Biochemist: Which surface of the target does this minibinder cover? The target is YhcF, a GntR-family transcriptional regulator from Alicyclobacillus.

Target sequence: MTLDPPWQPPAWSLDPSRPLYEQISRLIRTELACGRLAPGTRLPPVRELAVHLRVTPNTVMRAYVELERDGLIQTFRGQGTFVSRDPSVVTASRRALAREAVSYVERIAESMGMSVEALIRLAKGEDEGGDSA

Starting binder: PDEELRELWREWAGEEEAEELEEYEENGEMQPLIDEVVLEFFTLARSSGSSSARRQARKAKRLLIYLFNKYGDEEDADLEEMVESA

Structure prediction before any mutation:
């Protein structure tokens, strides 16, 4: 008995000025890392997700290939594409998202000539001159 | 489908699946076929410790190179290169 529908992607707002396939793969990793997408769950076919997101099928294909190469999903002939049942895919997804976020922050901090810690304090509005010492 | 495509498909899918190719072509669904074979190729490539998986991946690769040349969009150039280099 099937009590739940297949996983449905949330409404995502994609930025067309950046590579769309990277955004799609990251959003899928986010769903896995947060537990909204479980190991073993069937993903929508490429063309169905493409219609949903209003992107080309090749854009979704590129995202799925990236996830496949990272071992997060598998495709079986005639059955479809599934999140790997290996429970480590959740940990791997969390680690990948963390690395991506830190890398982005590091790149921004470097361009501003400051440390990551200083950038974080700046973003929080911590203009405490307490380190005037 | 032409004779080369039929042979590549037969090697990949086996004799029992031979008519699948014609159904995809008749329905104008060759691009969904390419999608599935690409994804299966990368699943098999990750399983490369098995000689059976490596052999099947090579069949998929040969089929895909032909399909990209015949049916592929110019937007797929990077994807085609990823398959060729894998």
């Amino acid at each position: 008995m099937t009590l739940d529908p297949p996983w449905q992607p949330p409404a995502w707002s994609l930025d067309p000025s950046r590579p769309l396939y990277e955004q799609i793969s990251r959003l899928i990793r986010t769903e896995l890392a947060c537990g909204r997408l479980a190991p073993g769950t069937r993903l929508p076919p490429v063309r169905e997700l493409a219609v949903h997101l209003r992107v080309t099928p090749n854009t979704v294909m590129r995202a799925y290939v990236e996830l496949e190469r990272d071992g997060l999903i598998q495709t079986f002939r005639g059955q479809g594409t599934f999140v790997s049942r290996d429970p480590s895919v959740v940990t791997a997804s969390r680690r990948a998202l963390a690395r991506e976020a830190v890398s982005y922050v590091e790149r921004i901090a470097e361009s501003m000539g400051m440390s990551v810690e200083a950038l974080i304090r700046l973003a929080k509005g911590e203009d405490e001159g307490g380190d005037s010492a | 489908p032409d004779e080369e495509l039929r042979e590549l498909w037969r090697e990949w899918a086996g004799e029992e699946e031979a008519e699948e190719l014609e159904e995809y072509e008749e329905n104008g669904e060759m691009q969904p076929l390419i999608d599935e074979v690409v994804l299966e190729f990368f699943t098999l490539a990750r399983s490369s410790g098995s000689s059976s998986a490596r052999r099947q991946a090579r069949k998929a690769k040969r089929l895909l190179i032909y399909l990209f040349n015949k049916y592929g969009d110019e937007e797929d150039a990077d994807l085609e290169e990823m398959v060729e280099s894998a």

Structural biologist: It covers a helical face bearing the target's M61, Y64 and V65, along with the neighbouring strand at T75. Around this greasy patch stand the target's R47, R62, R69 and, on a loop, R77. The binder lays its third helix across the patch, supported by its fifth. All the structures and binding changes here are computed predictions, not experimental observations.

Biochemist: Take the binder mutant P32A/E36A/K59R/N69E. In helix 3, P32 rests against target R47 and E36 hydrogen-bonds to the backbone of target G78. The other two, in helix 4, make no lasting contact.

Structural biologist: Predicted binding is about the same, so the starting design stays. The alanines only graze target R47 and T75, the helix 4 positions remain uninvolved, and binder R46 gains a salt bridge to target E68. Neither P32 nor E36 seems essential.

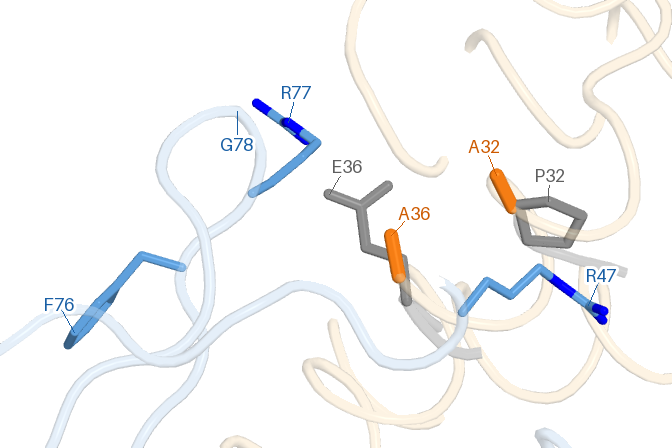
E36A and P32A near target R47 and G78, with old side chains gray, new ones orange and target residues blue. Here and below, any dashes link polar atoms that lie close in one sampled model; only those that persist from model to model count as bonds in the text.

Biochemist: What about Q31F/E36R? Q31, also in helix 3, leans on target R47, and E36 has that backbone hydrogen bond.

Structural biologist: The mutant ranks lower. It has no reliable placement on the target, so its contacts are unknown. An arginine close to target R77 could be repelled.

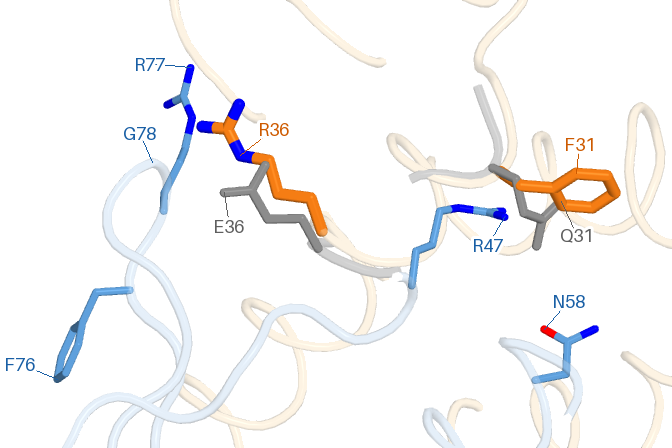
E36R and Q31F laid onto the earlier design's pose, near target R47, R77 and G78.

Biochemist: And D35L/L39I, in the middle of helix 3? D35 forms a salt bridge with target R47 and touches V46 and M61, while L39 sits against target M61, Y64 and T75.

Structural biologist: That is a predicted loss, with the binding geometry unresolved. Leucine cannot pair with arginine as an acid does, and isoleucine, branching nearer the backbone, may fit the patch less well.

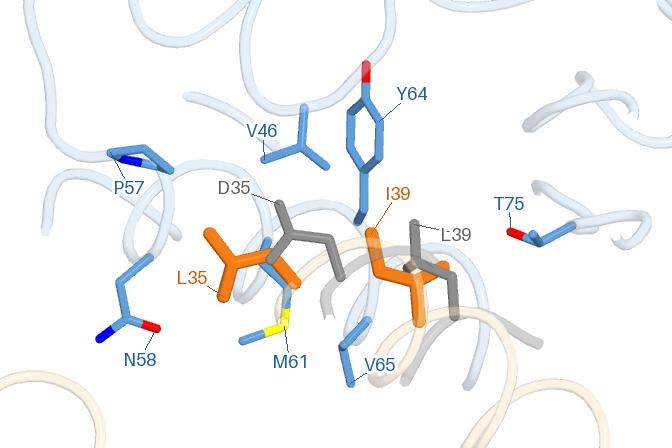
L39I and D35L beside target V46, M61, Y64 and T75.

Biochemist: How does E36F/T43H/R46Q/D73N fare? Besides the E36 bond, T43 hydrogen-bonds to target E68 and the T75 backbone. Binder R46 bonds to the backbone of target R69 and touches G71. D73, in a loop, has no regular partner.

Structural biologist: It is predicted to bind more weakly, and its position is uncertain. Disturbing several hydrogen bonds along helix 3 could explain that, but no single swap can be blamed.

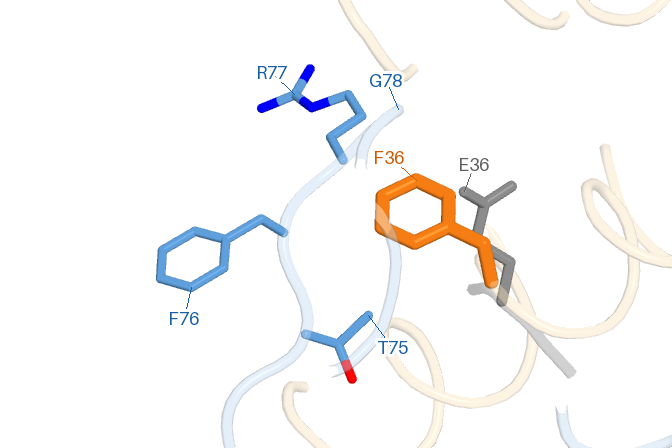
E36F beside target T75, F76, R77 and G78.

Biochemist: What happens with L39R/F42R? L39 covers the central patch, and F42, a turn along, lies against target V65, E68 and R69.

Structural biologist: The pair is predicted to impair binding. No dependable arrangement emerges, but charged groups are probably costly to bury on a nonpolar surface ringed by arginines.

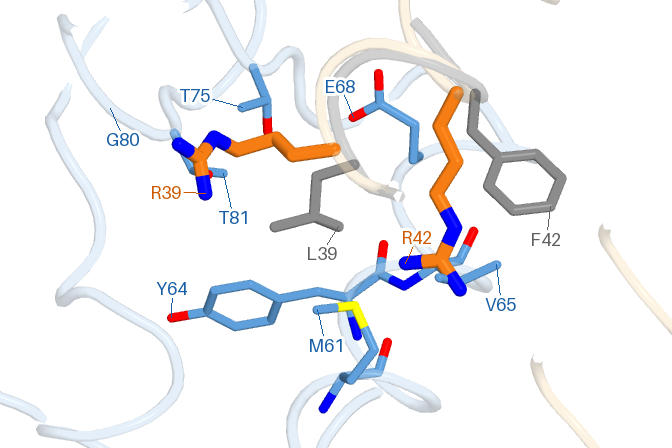
L39R and F42R superimposed on the earlier design's pose, with target M61, Y64, V65 and E68.

Biochemist: Consider D35E/M82L. D35 has its salt bridge to target R47, and M82, in helix 5, just brushes target R62, V65 and R69.

Structural biologist: This brings a large predicted gain and becomes the best design so far, so both swaps carry forward. E35 keeps the salt bridge and the contact with target M61, while L82 remains peripheral. Binder T43 now touches target Q74, and Q31 eases off target R47. Glutamate's extra carbon may let the helix settle better while retaining the charge pair, though the two swaps aren't separated here.

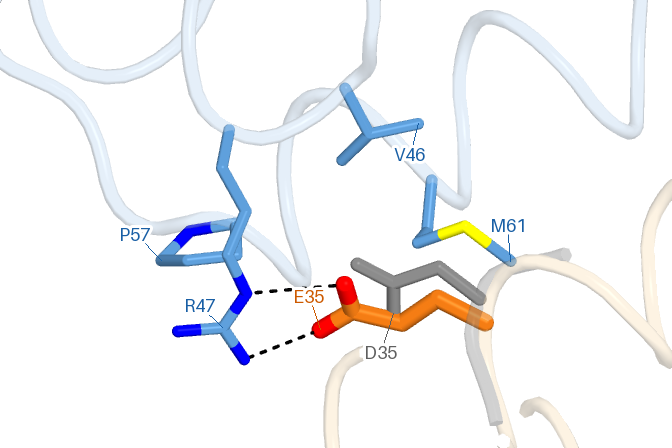
D35E among target V46, R47, P57 and M61.

Biochemist: From that design, what does E20Q/E35K/D78E/L82F do? E20 in helix 2, E35, and D78 in helix 5 form salt bridges with target R77, R47 and R62 respectively. L82 makes only glancing contact.

Structural biologist: It ranks far lower, with no trustworthy model of the complex. I suspect the charges: one acid is neutralized, and another becomes a lysine facing an arginine.

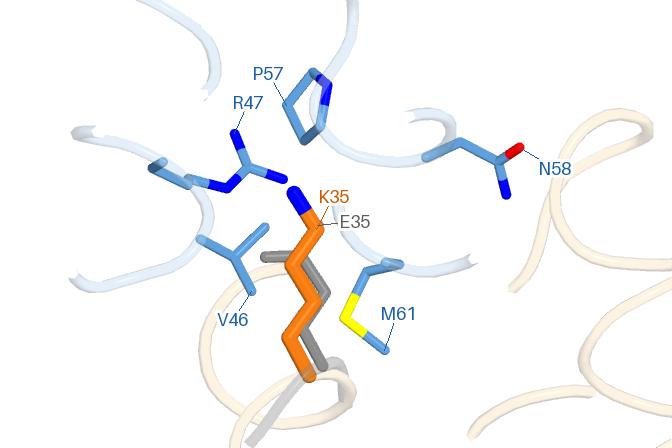
E35K laid onto the earlier design's pose, near target R47 and M61.

Biochemist: And E17Y/E40W? E17, in a binder loop, has a salt bridge to target R77, and E40 in helix 3 lies against target T75 and R77.

Structural biologist: The predicted loss is large. Both rings contact target R77, W40 also reaches F76, and binder R46 gains a hydrogen bond to the backbone of target E68. Those contacts may not repay the removal of two acids near an arginine, or tryptophan may be too bulky.

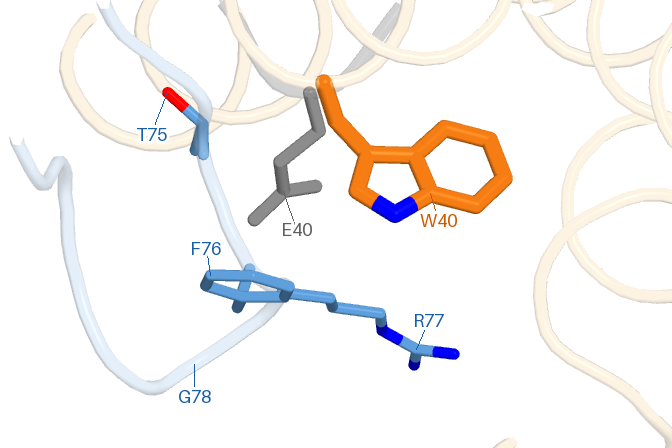
E40W next to target T75, F76 and R77.

Biochemist: What of P32Y/L39Y/E40L/D78E? On the target, P32 meets R47, L39 the central patch and E68, E40 both T75 and R77, and D78 pairs with R62.

Structural biologist: This mutant is predicted to bind much more weakly and cannot be placed with confidence. Tyrosine might crowd the space that leucine fills, although the other swaps could contribute.

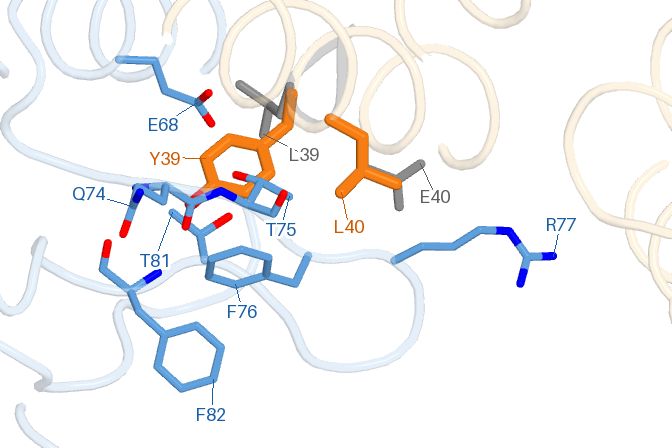
L39Y and E40L overlaid on the earlier design's pose, with target E68, T75 and R77.

Biochemist: Then W12Y/E17A/L82M/S85A? W12 in helix 1 rests on target R77, which E17 pairs with. In helix 5, L82 skims the target and S85 has no persistent contact.

Structural biologist: The ranking hardly moves, and the swaps aren't kept. Y12 still meets target R77, joined by binder W9 and E36, while A17 scarcely reaches it. M82 touches target V65, and A85 stays free. The E17 salt bridge looks dispensable, or at least replaceable.

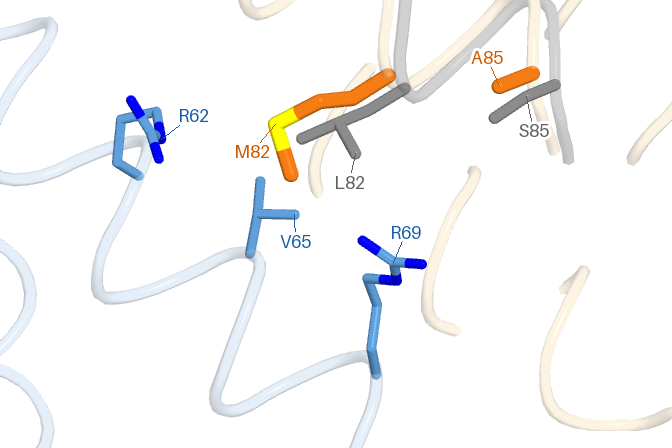
L82M and S85A with target R62, V65 and R69.

Biochemist: How about W12Y/E17A/E40H/S47Q? W12, E17 and E40 all contact target R77, and E40 also touches T75. Binder S47, in helix 3, has no steady partner.

Structural biologist: It is predicted to bind more tightly, and all four swaps enter the best design so far. H40 lies against target T75 and R77. Binder Y12, A13 and E36 also gather around that arginine, A17 grazes it, and Q47 makes no lasting contact. Since W12Y/E17A appeared in a neutral mutant, H40 or Q47 may be responsible. A compact ring could suit the site, or glutamine could steady the helix.

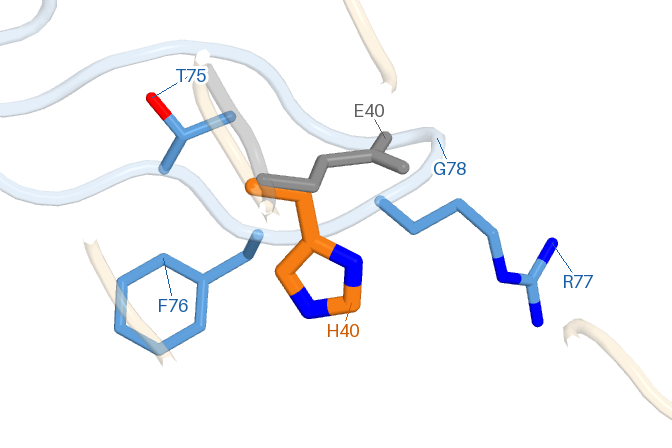
E40H beside target T75, F76 and R77.

Biochemist: On that background, what does E20M/L39K do? E20 pairs with target R77, and L39 contacts target M61, Y64, V65 and T75.

Structural biologist: It is predicted to impair binding severely, leaving the geometry in doubt. It removes a salt-bridging acid and puts a charge at the hydrophobic centre, and either could be costly.

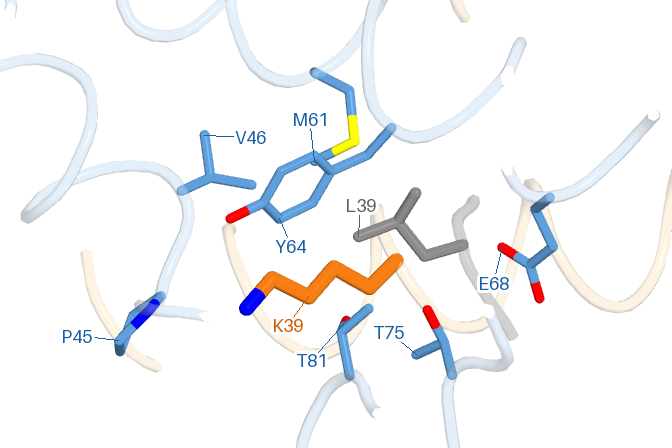
L39K among target M61, Y64, E68 and T75.

Biochemist: And A17L/Q31S/E35L/E36W? A17 and Q31 lightly brush target R77 and R47. E35 holds target R47 and M61, and E36 meets target R77 and G78.

Structural biologist: A large predicted loss, without a reliable structure to inspect. As before, leucine at binder position 35 gives up the salt bridge, and tryptophan may also crowd the target's loop.

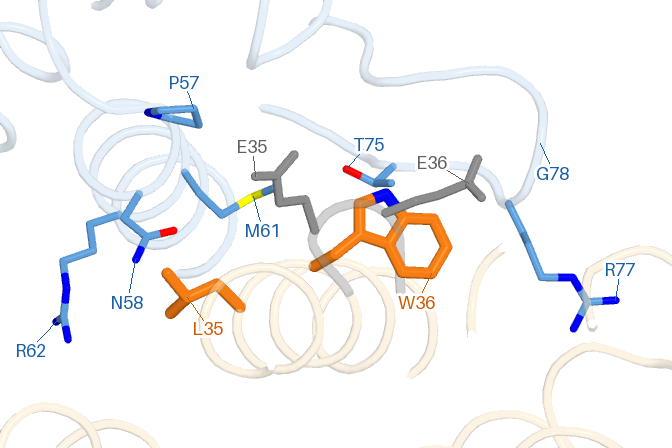
E36W and E35L near target M61, R77 and G78.

Biochemist: What about P32D/H40E? P32 rests on target R47, and H40 on target T75 and R77.

Structural biologist: That ranks much lower. D32 makes no stable contact, while E40 touches target R77 and hydrogen-bonds to its backbone. Binder A13 loses R77, and D78 loses a hydrogen bond to target N58. So acids near arginines don't automatically help. The result fits a useful role for H40, but P32D could also explain it.

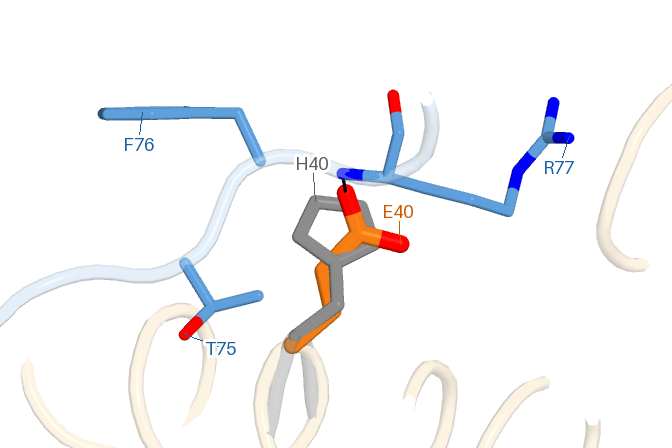
H40E with target T75, F76 and R77.

Biochemist: How does Q31F/P32I/L39Q/L79V compare? Q31 grazes target R47 and P32 leans on it. L39 fills the central patch, and L79 in helix 5 touches target M61.

Structural biologist: Predicted binding is far weaker. Q39 hydrogen-bonds to target T81 and contacts E68 and T75, but leaves M61, Y64 and V65. F31 has no partner, I32 hardly reaches target R47, and E36 slips off target R77. V79 keeps target M61, and L82 gains R62. A new hydrogen bond seems a poor trade for leucine's nonpolar packing.

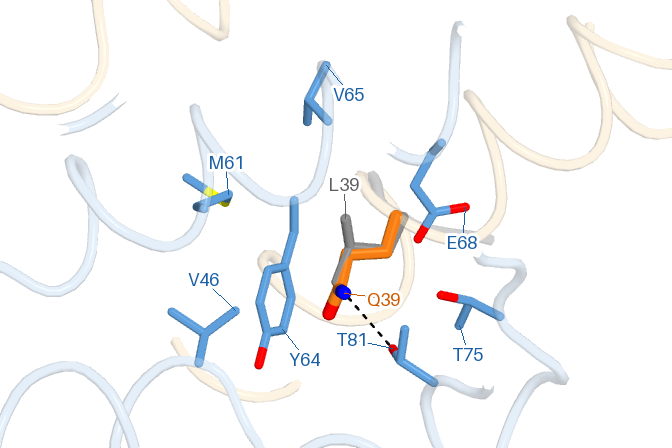
L39Q among target M61, Y64, V65, E68, T75 and T81.

Biochemist: Take Q31H/E35I/R46Q/E75K. Q31 is near target R47, which E35 pairs with. Binder R46 meets target R69 and G71, and the backbone of binder E75, in helix 5, hydrogen-bonds to target N58.

Structural biologist: The predicted loss is steep, and the contacts can't be read reliably. Losing two acids, including the partner of target R47, plausibly suits this basic surface poorly.

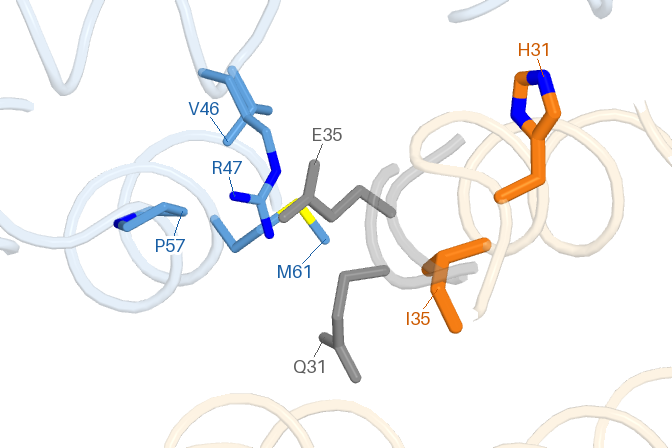
E35I and Q31H laid onto the earlier design's pose, near target V46, R47 and M61.

Biochemist: And Y12M/E20M/E36R/L39I? Y12, E20 and E36 surround target R77, and L39 sits on the central patch.

Structural biologist: It ranks far lower, with no settled placement. Removing acids and adding an arginine beside target R77 is probably unfavorable, and isoleucine may again be the wrong shape.

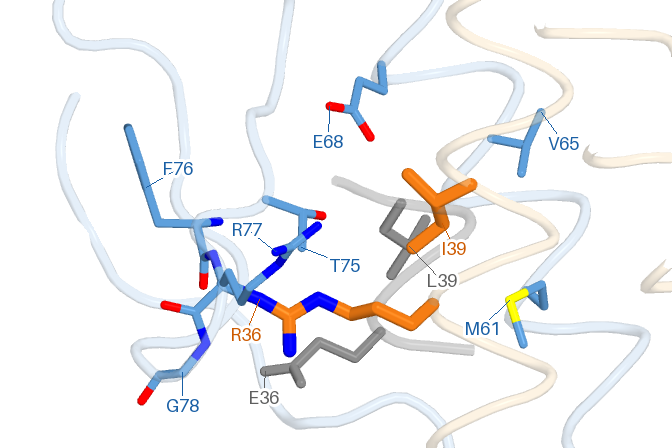
L39I and E36R with target M61, V65, T75 and R77.

Biochemist: Which design comes out best overall?

Structural biologist: The one carrying W12Y/E17A/D35E/E40H/S47Q/M82L. It is predicted to bind far more tightly than the start, and its interface is modelled with confidence.

Final binder: PDEELRELWREYAGEEAAEELEEYEENGEMQPLIEEVVLHFFTLARQSGSSSARRQARKAKRLLIYLFNKYGDEEDADLEELVESA

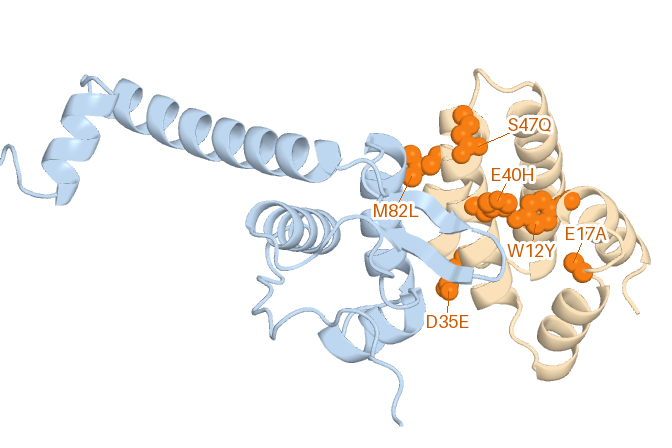
The final complex, with the target pale blue, the binder pale orange and side chains that differ from the start as orange spheres.

Biochemist: So what does this target want from a binder?

Structural biologist: The predictions favor a nonpolar centre, with binder V38, L39, F42 and L79 covering target M61, Y64 and V65. Every mutant replacing L39 ranks lower, even with isoleucine, though always alongside other swaps.

Around that centre, they favor well-placed acids: binder E35, D78 and E20 facing target R47, R62 and R77. The best design also cradles R77 with Y12, A13, E36 and H40, and retains the hydrogen bonds of binder T43 and R46.

They argue against charged, polar or bulky residues at binder position 39, and against losing the acid at 35. Position 36 tolerates alanine, but mutants with arginine or a large aromatic there rank lower. Because the swaps come in groups, these patterns are firmer than the credit given to any one residue.